A phenylalanine on the target's first helix lay among methionines, with two of the binder's helices closing around it. It belonged to a YbaB/EbfC family DNA-binding protein from Glycomyces, and the binder was a three-helix miniprotein of 75 residues.

Here is the target: MFEDPEGYMRDFQGRMAAMVERASSLNEAMATASATAASPDGEVEVTVAVGGSLQELRLTPAIKQMSAQSLAEMIKAVYREAAEDAGRNATGALADVFGEDNDLVRQARARTQGED

And here is the starting binder: PTLRERVLDALGRGDYGPSEITNSAAVLIREQELEGVRRAGASPELREQARRVALDELRRVRERVRAADAAAASS

Backbone model:
């Protein structure tokens, strides 16, 4: 029962054009969706962009009291925390643009965990 | 792995950049909309017309993402 194909296509084209505008908004939001994490005592601070790019690594003189191995493990742990937070920020931006009821958004939140 | 699975994994790990996530989301939305046209019972001719419209709009998304990335790189 497809009684108005011209009206259907007009509406479809409108929805697809709106997708272009929403994609622009999403891209801008994702570009700012970085996250920063720090070690418990502040020895290491890491900022990670969506996509995993290391934007900043800050170290304090306190690291001189650490072995190289301990420092390396701390940096990896702080990086992992920041990367996970950036992923959650990216999922939030996706939700802001497409809505919490979108299937992709719901599945993305399940993958990033803690966004029930 | 499917494109959907790649996007979801990347969001959880932070492996995709903003442009890649945006382009992938647009592809998935296009696929959802075209499936909706098919499920609505559109004729083969109407489904082909919808496919062409959706392809043109996806190209526009890719162009806008490239332009935004170029502008950001220049700032």
């Amino acid at each position: 029962m497809f009684e108005d194909p011209e009206g259907y296509m007009r509406d479809f084209q409108g929805r697809m054009a709106a997708m272009v505008e929403r994609a622009s908004s999403l891209n801008e939001a994702m570009a700012t969706a970085s996250a920063t994490a720090a070690s418990p005592d502040g020895e290491v601070e890491v900022t990670v962009a969506v996509g995993g790019s290391l934007q900043e690594l800050r170290l304090t003189p306190a690291i001189k009291q650490m072995s190289a191995q301990s420092l390396a493990e701390m940096i990896k742990a702080v990086y992992r925390e920041a990367a996970e937070d950036a992923g959650r920020n990216a999922t939030g931006a996706l939700a802001d643009v497409f809505g919490e009821d979108n299937d992709l958004v719901r599945q993305a939140r399940a993958r990033t965990q803690g966004e029930d | 792995p499917t494109l959907r699975e790649r996007v979801l994994d990347a969001l959880g790990r932070g492996d995709y950049g903003p442009s890649e996530i945006t382009n992938s989301a647009a592809v998935l939305i296009r696929e959802q909309e075209l499936e909706g046209v098919r499920r609505a019972g559109a004729s083969p001719e109407l489904r082909e017309q919808a496919r062409r419209v959706a392809l043109d709009e996806l190209r526009r998304v890719r162009e806008r993402v490239r332009a935004a990335d170029a502008a950001a790189a220049s700032s």

Every verdict on binding, like every structure, came from prediction rather than measurement. That phenylalanine was target F12. Each round mutated the baseline, meaning the best binder so far, and was compared with it.

We begin with P18->I and L34->F, which together were predicted to be harmful. Binder P18 had rested on target M30 and A31, while binder L34 had grazed target F12. The mutant could not be placed reliably on the target, and neither mutation can be blamed alone.

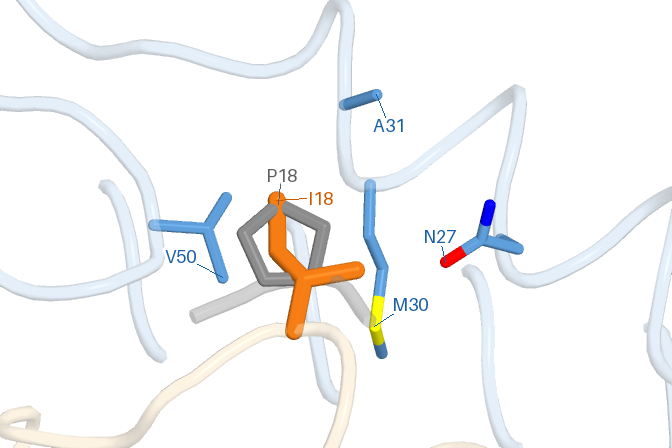
P18->I near target M30 and A31, with the old side chain gray, the new one orange and target residues blue. Each close-up shows one of several predicted models, with close polar atoms joined by dashes; some don't hold up in repeat predictions, and the text doesn't count them.

In round two, A50->L was predicted to be deleterious. This alanine on binder helix 3 had fitted against target M9 and F12. With leucine there was no trustworthy model of the complex, perhaps because the spot had little spare room.

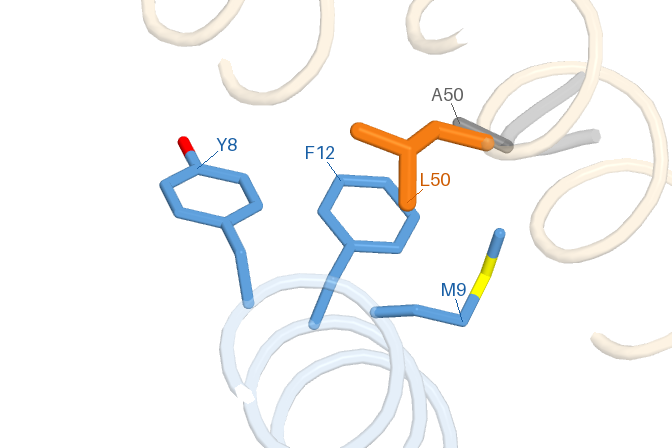
A50->L beside target Y8, M9 and F12.

Next came E33->D with L58->Y, a pair predicted to be harmful. Binder E33 had lain against target F12 and M16 and formed a salt bridge with R15; binder L58 had only brushed target M19. The mutant's placement was uncertain. Aspartate's shorter reach or tyrosine's bulk could have been responsible.

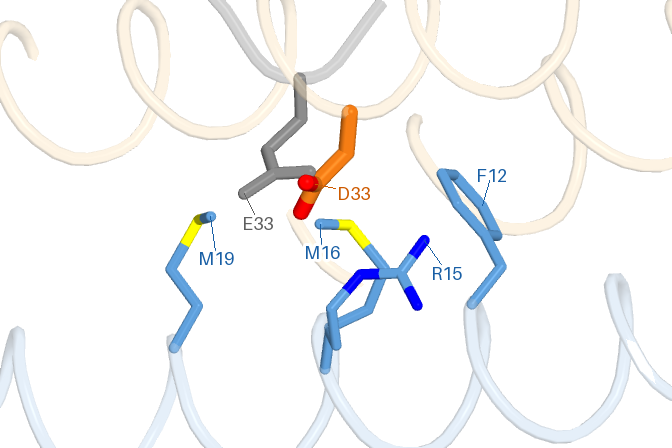
E33->D among target F12, R15, M16 and M19.

Round four, R30->V, was predicted to be strongly beneficial and became the baseline. On binder helix 2, arginine had skimmed target M19, and valine skimmed both M16 and M19, while binder T22 lost target L26. Those contacts hardly explain so large a gain, though a compact nonpolar group may suit the methionines better than a long charged one.

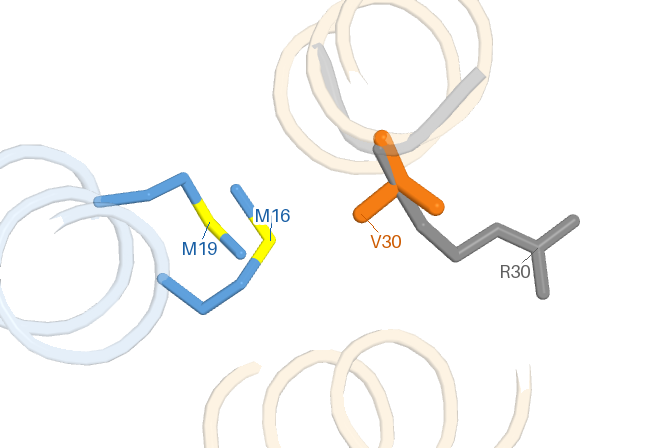
R30->V next to target M16 and M19.

L46->W followed and was predicted to be deleterious. Leucine, on binder helix 3, had touched target F2 and M9. Tryptophan kept M9 and reached target P5, E6 and Y8, but gave up F2. Binder A50 and A54 also lost target M9 and F12, respectively, suggesting that the large ring wedged the helices apart.

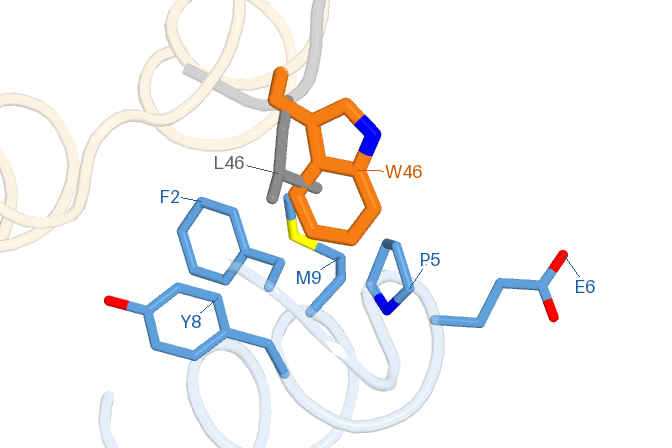
L46->W with target F2, P5, E6, Y8 and M9.

For E5->Q, on binder helix 1, the prediction was neutral, and the baseline stood. Both side chains only grazed target R111, so the charge probably mattered little. Binder Y16 lost its backbone hydrogen bond to target G51, without evident cost.

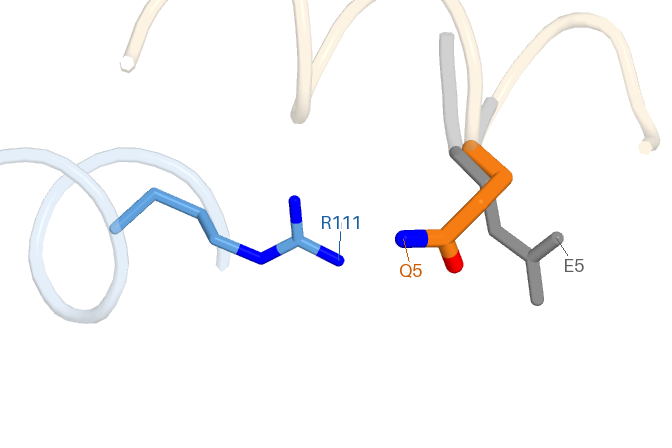
E5->Q near target R111.

Round seven combined A40->L and A54->W and was predicted to be severely harmful. The two binder alanines had sat against target F2 and F12, respectively, and no dependable arrangement emerged after their replacement. Crowding at either position is a plausible reason.

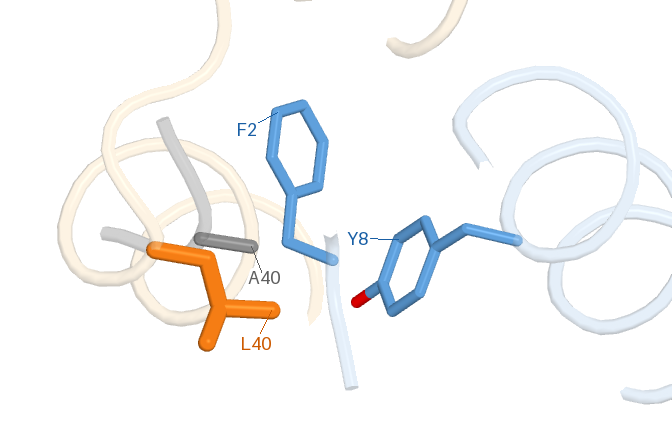
A40->L beside target F2 and Y8.

Then Y16->A, in the loop after binder helix 1, was predicted to be helpful and was carried forward. The backbone hydrogen bond to target G51 survived, as it needs no particular side chain. The contacts leave open why removing the ring helped.

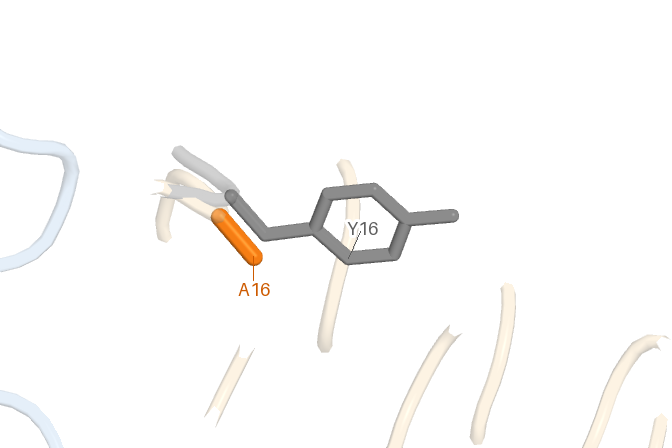
Y16->A in the binder.

Together, T22->L and A26->F were predicted to be deleterious. Binder position 22 kept target N27 and traded A23 for L26. Binder position 26 went from brushing target M19 to pressing on M19, A23, L26 and F98. Elsewhere, binder R64 gained a hydrogen bond to the backbone of target V20, and binder V65 lost target N27. The added bulk may have disturbed the fit despite the new contacts.

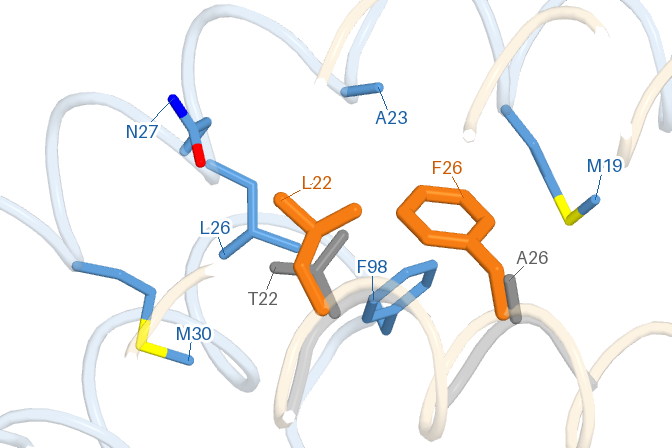
T22->L and A26->F facing target M19, A23, L26, N27 and F98.

Round ten paired R13->M with A25->L and was predicted to be harmful. Binder position 13 lost its faint contact with target A83 and E84. At binder position 25, alanine had grazed target L94 and L104, and leucine added L26 and F98, all still lightly. Binder E33 gained contact with target F12. None of this singles out a culprit.

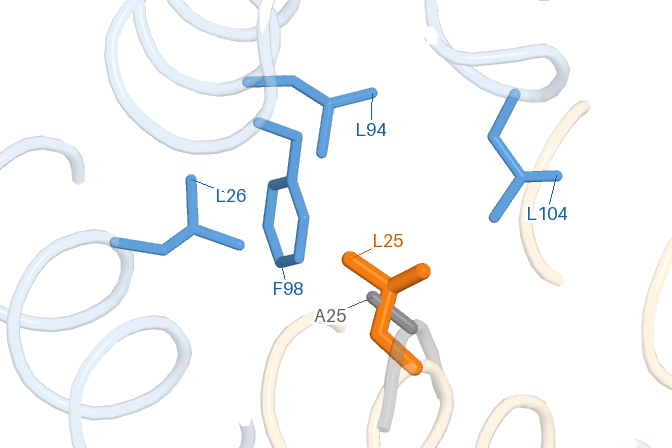
A25->L among target L26, L94, F98 and L104.

D15->A with V53->L was predicted to be harmless but was not kept. Binder position 15 still skimmed target G51, and leucine covered target F12, Q13 and M16 just as valine had. New contacts from binder L34 to target F12 and from binder V61 to target M19 brought no net advantage.

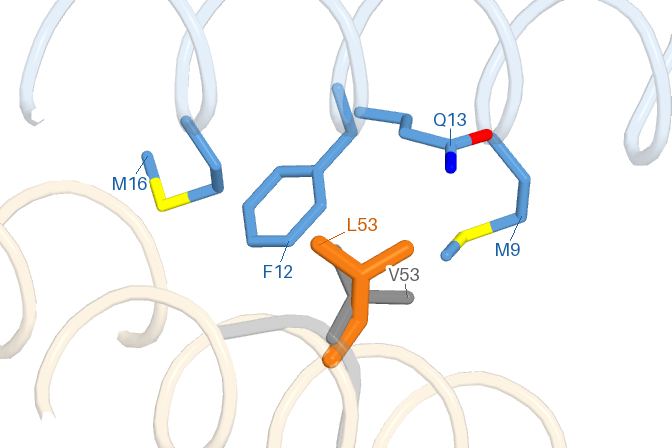
V53->L against target F12, Q13 and M16.

In round twelve, A50->R was predicted to be highly deleterious. Arginine kept target M9 and F12 and added Y8, but binder V53 lost target Q13 and M16, and binder A54 lost target F12. Since leucine had also fared poorly here, size was the likely problem, perhaps compounded by a charge among nonpolar neighbours.

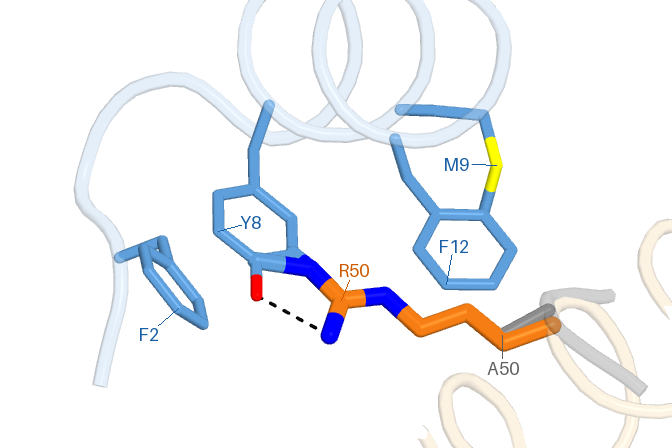
A50->R with target F2, Y8, M9 and F12.

G12->E, on binder helix 1, was predicted to be beneficial and joined the baseline. Glycine had made only glancing contact with target E84, R111 and T112. Glutamate lay against R111 and formed a salt bridge with it, a pairing of opposite charges that probably explains the gain.

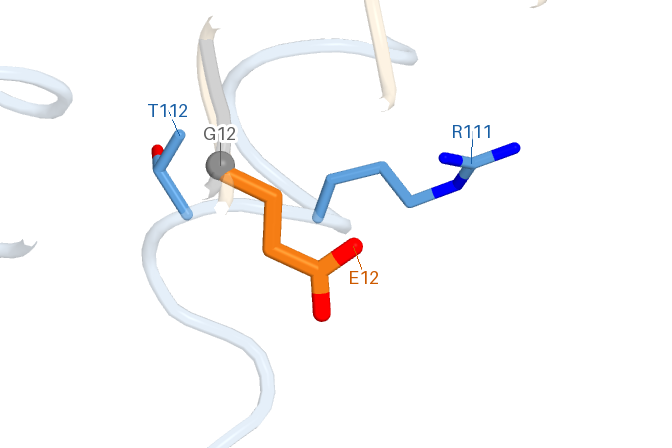
G12->E beside target R111 and T112.

Back in the loop, A16->L was predicted to be harmful. Both residues only brushed target V50 and G51, but binder E12 lost its salt bridge to target R111, and binder P18 lost target A31. Alanine had now outranked tyrosine and leucine, so a small residue may let this loop settle better.

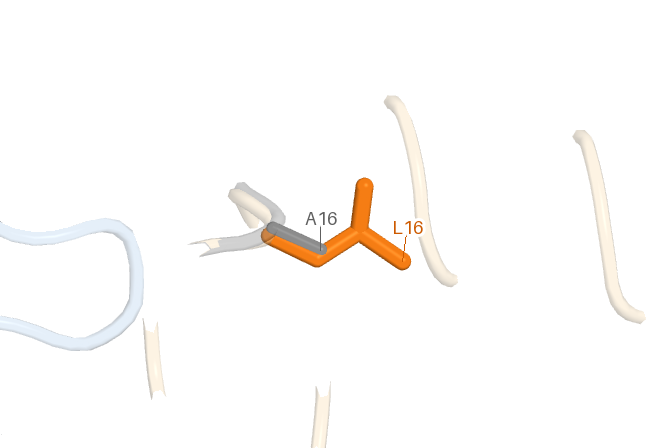
A16->L in the binder.

Round fifteen brought D15->T and A25->V, jointly predicted to be helpful, and both were kept. Threonine grazed target G51 as aspartate had. Where alanine had skimmed target L26 and L94, valine nestled against L94 and F98. Binder V7 gained target L104, while binder E12 stopped packing against target R111 but retained the salt bridge. Valine's hydrophobic fit is a tempting explanation, though neither mutation was tested alone, and the larger leucine had been part of a losing pair.

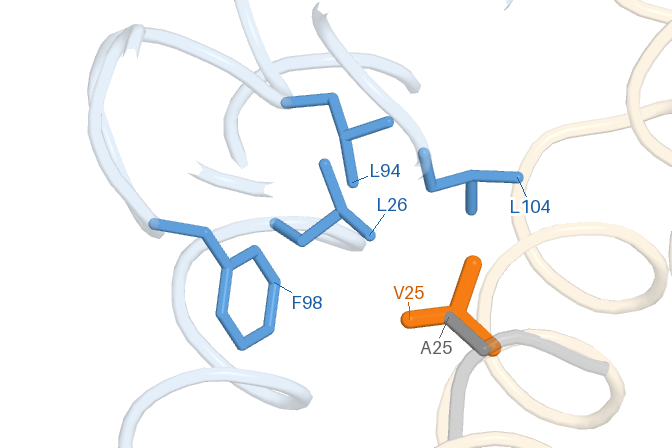
A25->V among target L26, L94, F98 and L104.

The conservative R13->K was predicted to be neutral and was left behind. Lysine preserved the positive charge and the faint contact with target A83 and E84. Binder V53 picked up target M16, to no clear effect.

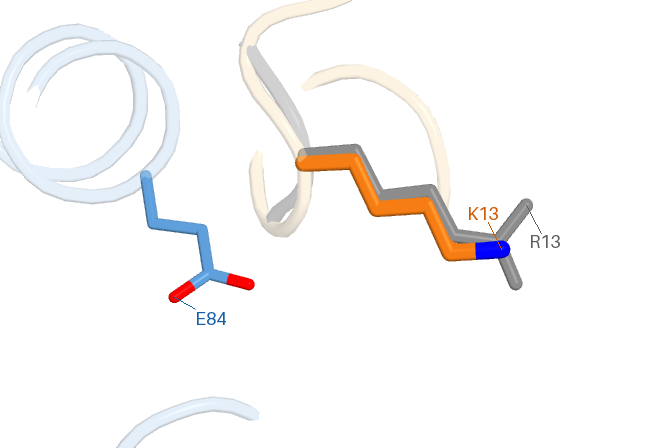
R13->K near target E84.

A charge reversal on binder helix 3, R66->E, was predicted to be harmless, leaving the baseline unchanged. Neither side chain touched the target consistently, which presumably explains the indifference.

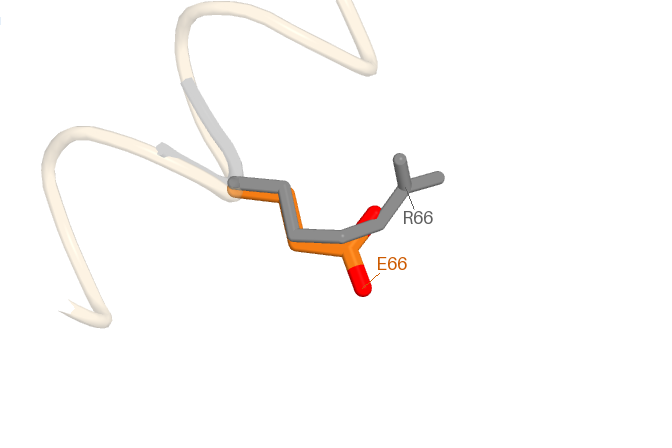
R66->E in the binder.

The best design therefore carried G12->E, D15->T, Y16->A, A25->V and R30->V. It was predicted to bind far better than the start, with a confidently modelled interface.

Here is its sequence: PTLRERVLDALERGTAGPSEITNSVAVLIVEQELEGVRRAGASPELREQARRVALDELRRVRERVRAADAAAASS

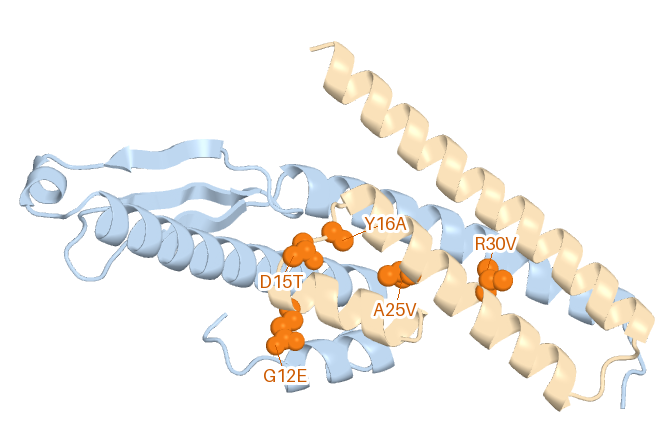
The whole final complex, with the target pale blue, the binder pale orange and side chains that differ from the start as orange spheres.

So what did this target want? Around target F12, the predictions favored a close nonpolar fit from binder L34, V37, L46 and V53, with alanine at 50 and probably at 40 and 54. Along binder helix 2 they favored modest hydrophobic groups: P18 and I21 on target M30, V25 and I29 on target F98, and V30 near target M16 and M19.

They also favored matched charges, with binder D9 and E12 meeting target R111, binder E33 meeting target R15, and binder R64 meeting target E21. The binder loop held target G51 and G52 through the backbone of its G14, and did best with a small residue at 16. Above all, the predictions argued against bulky residues at binder positions 16 and 50, tryptophan at 46 and arginine at 30. A larger side chain often touched more of the target while its neighbours lost their own contacts.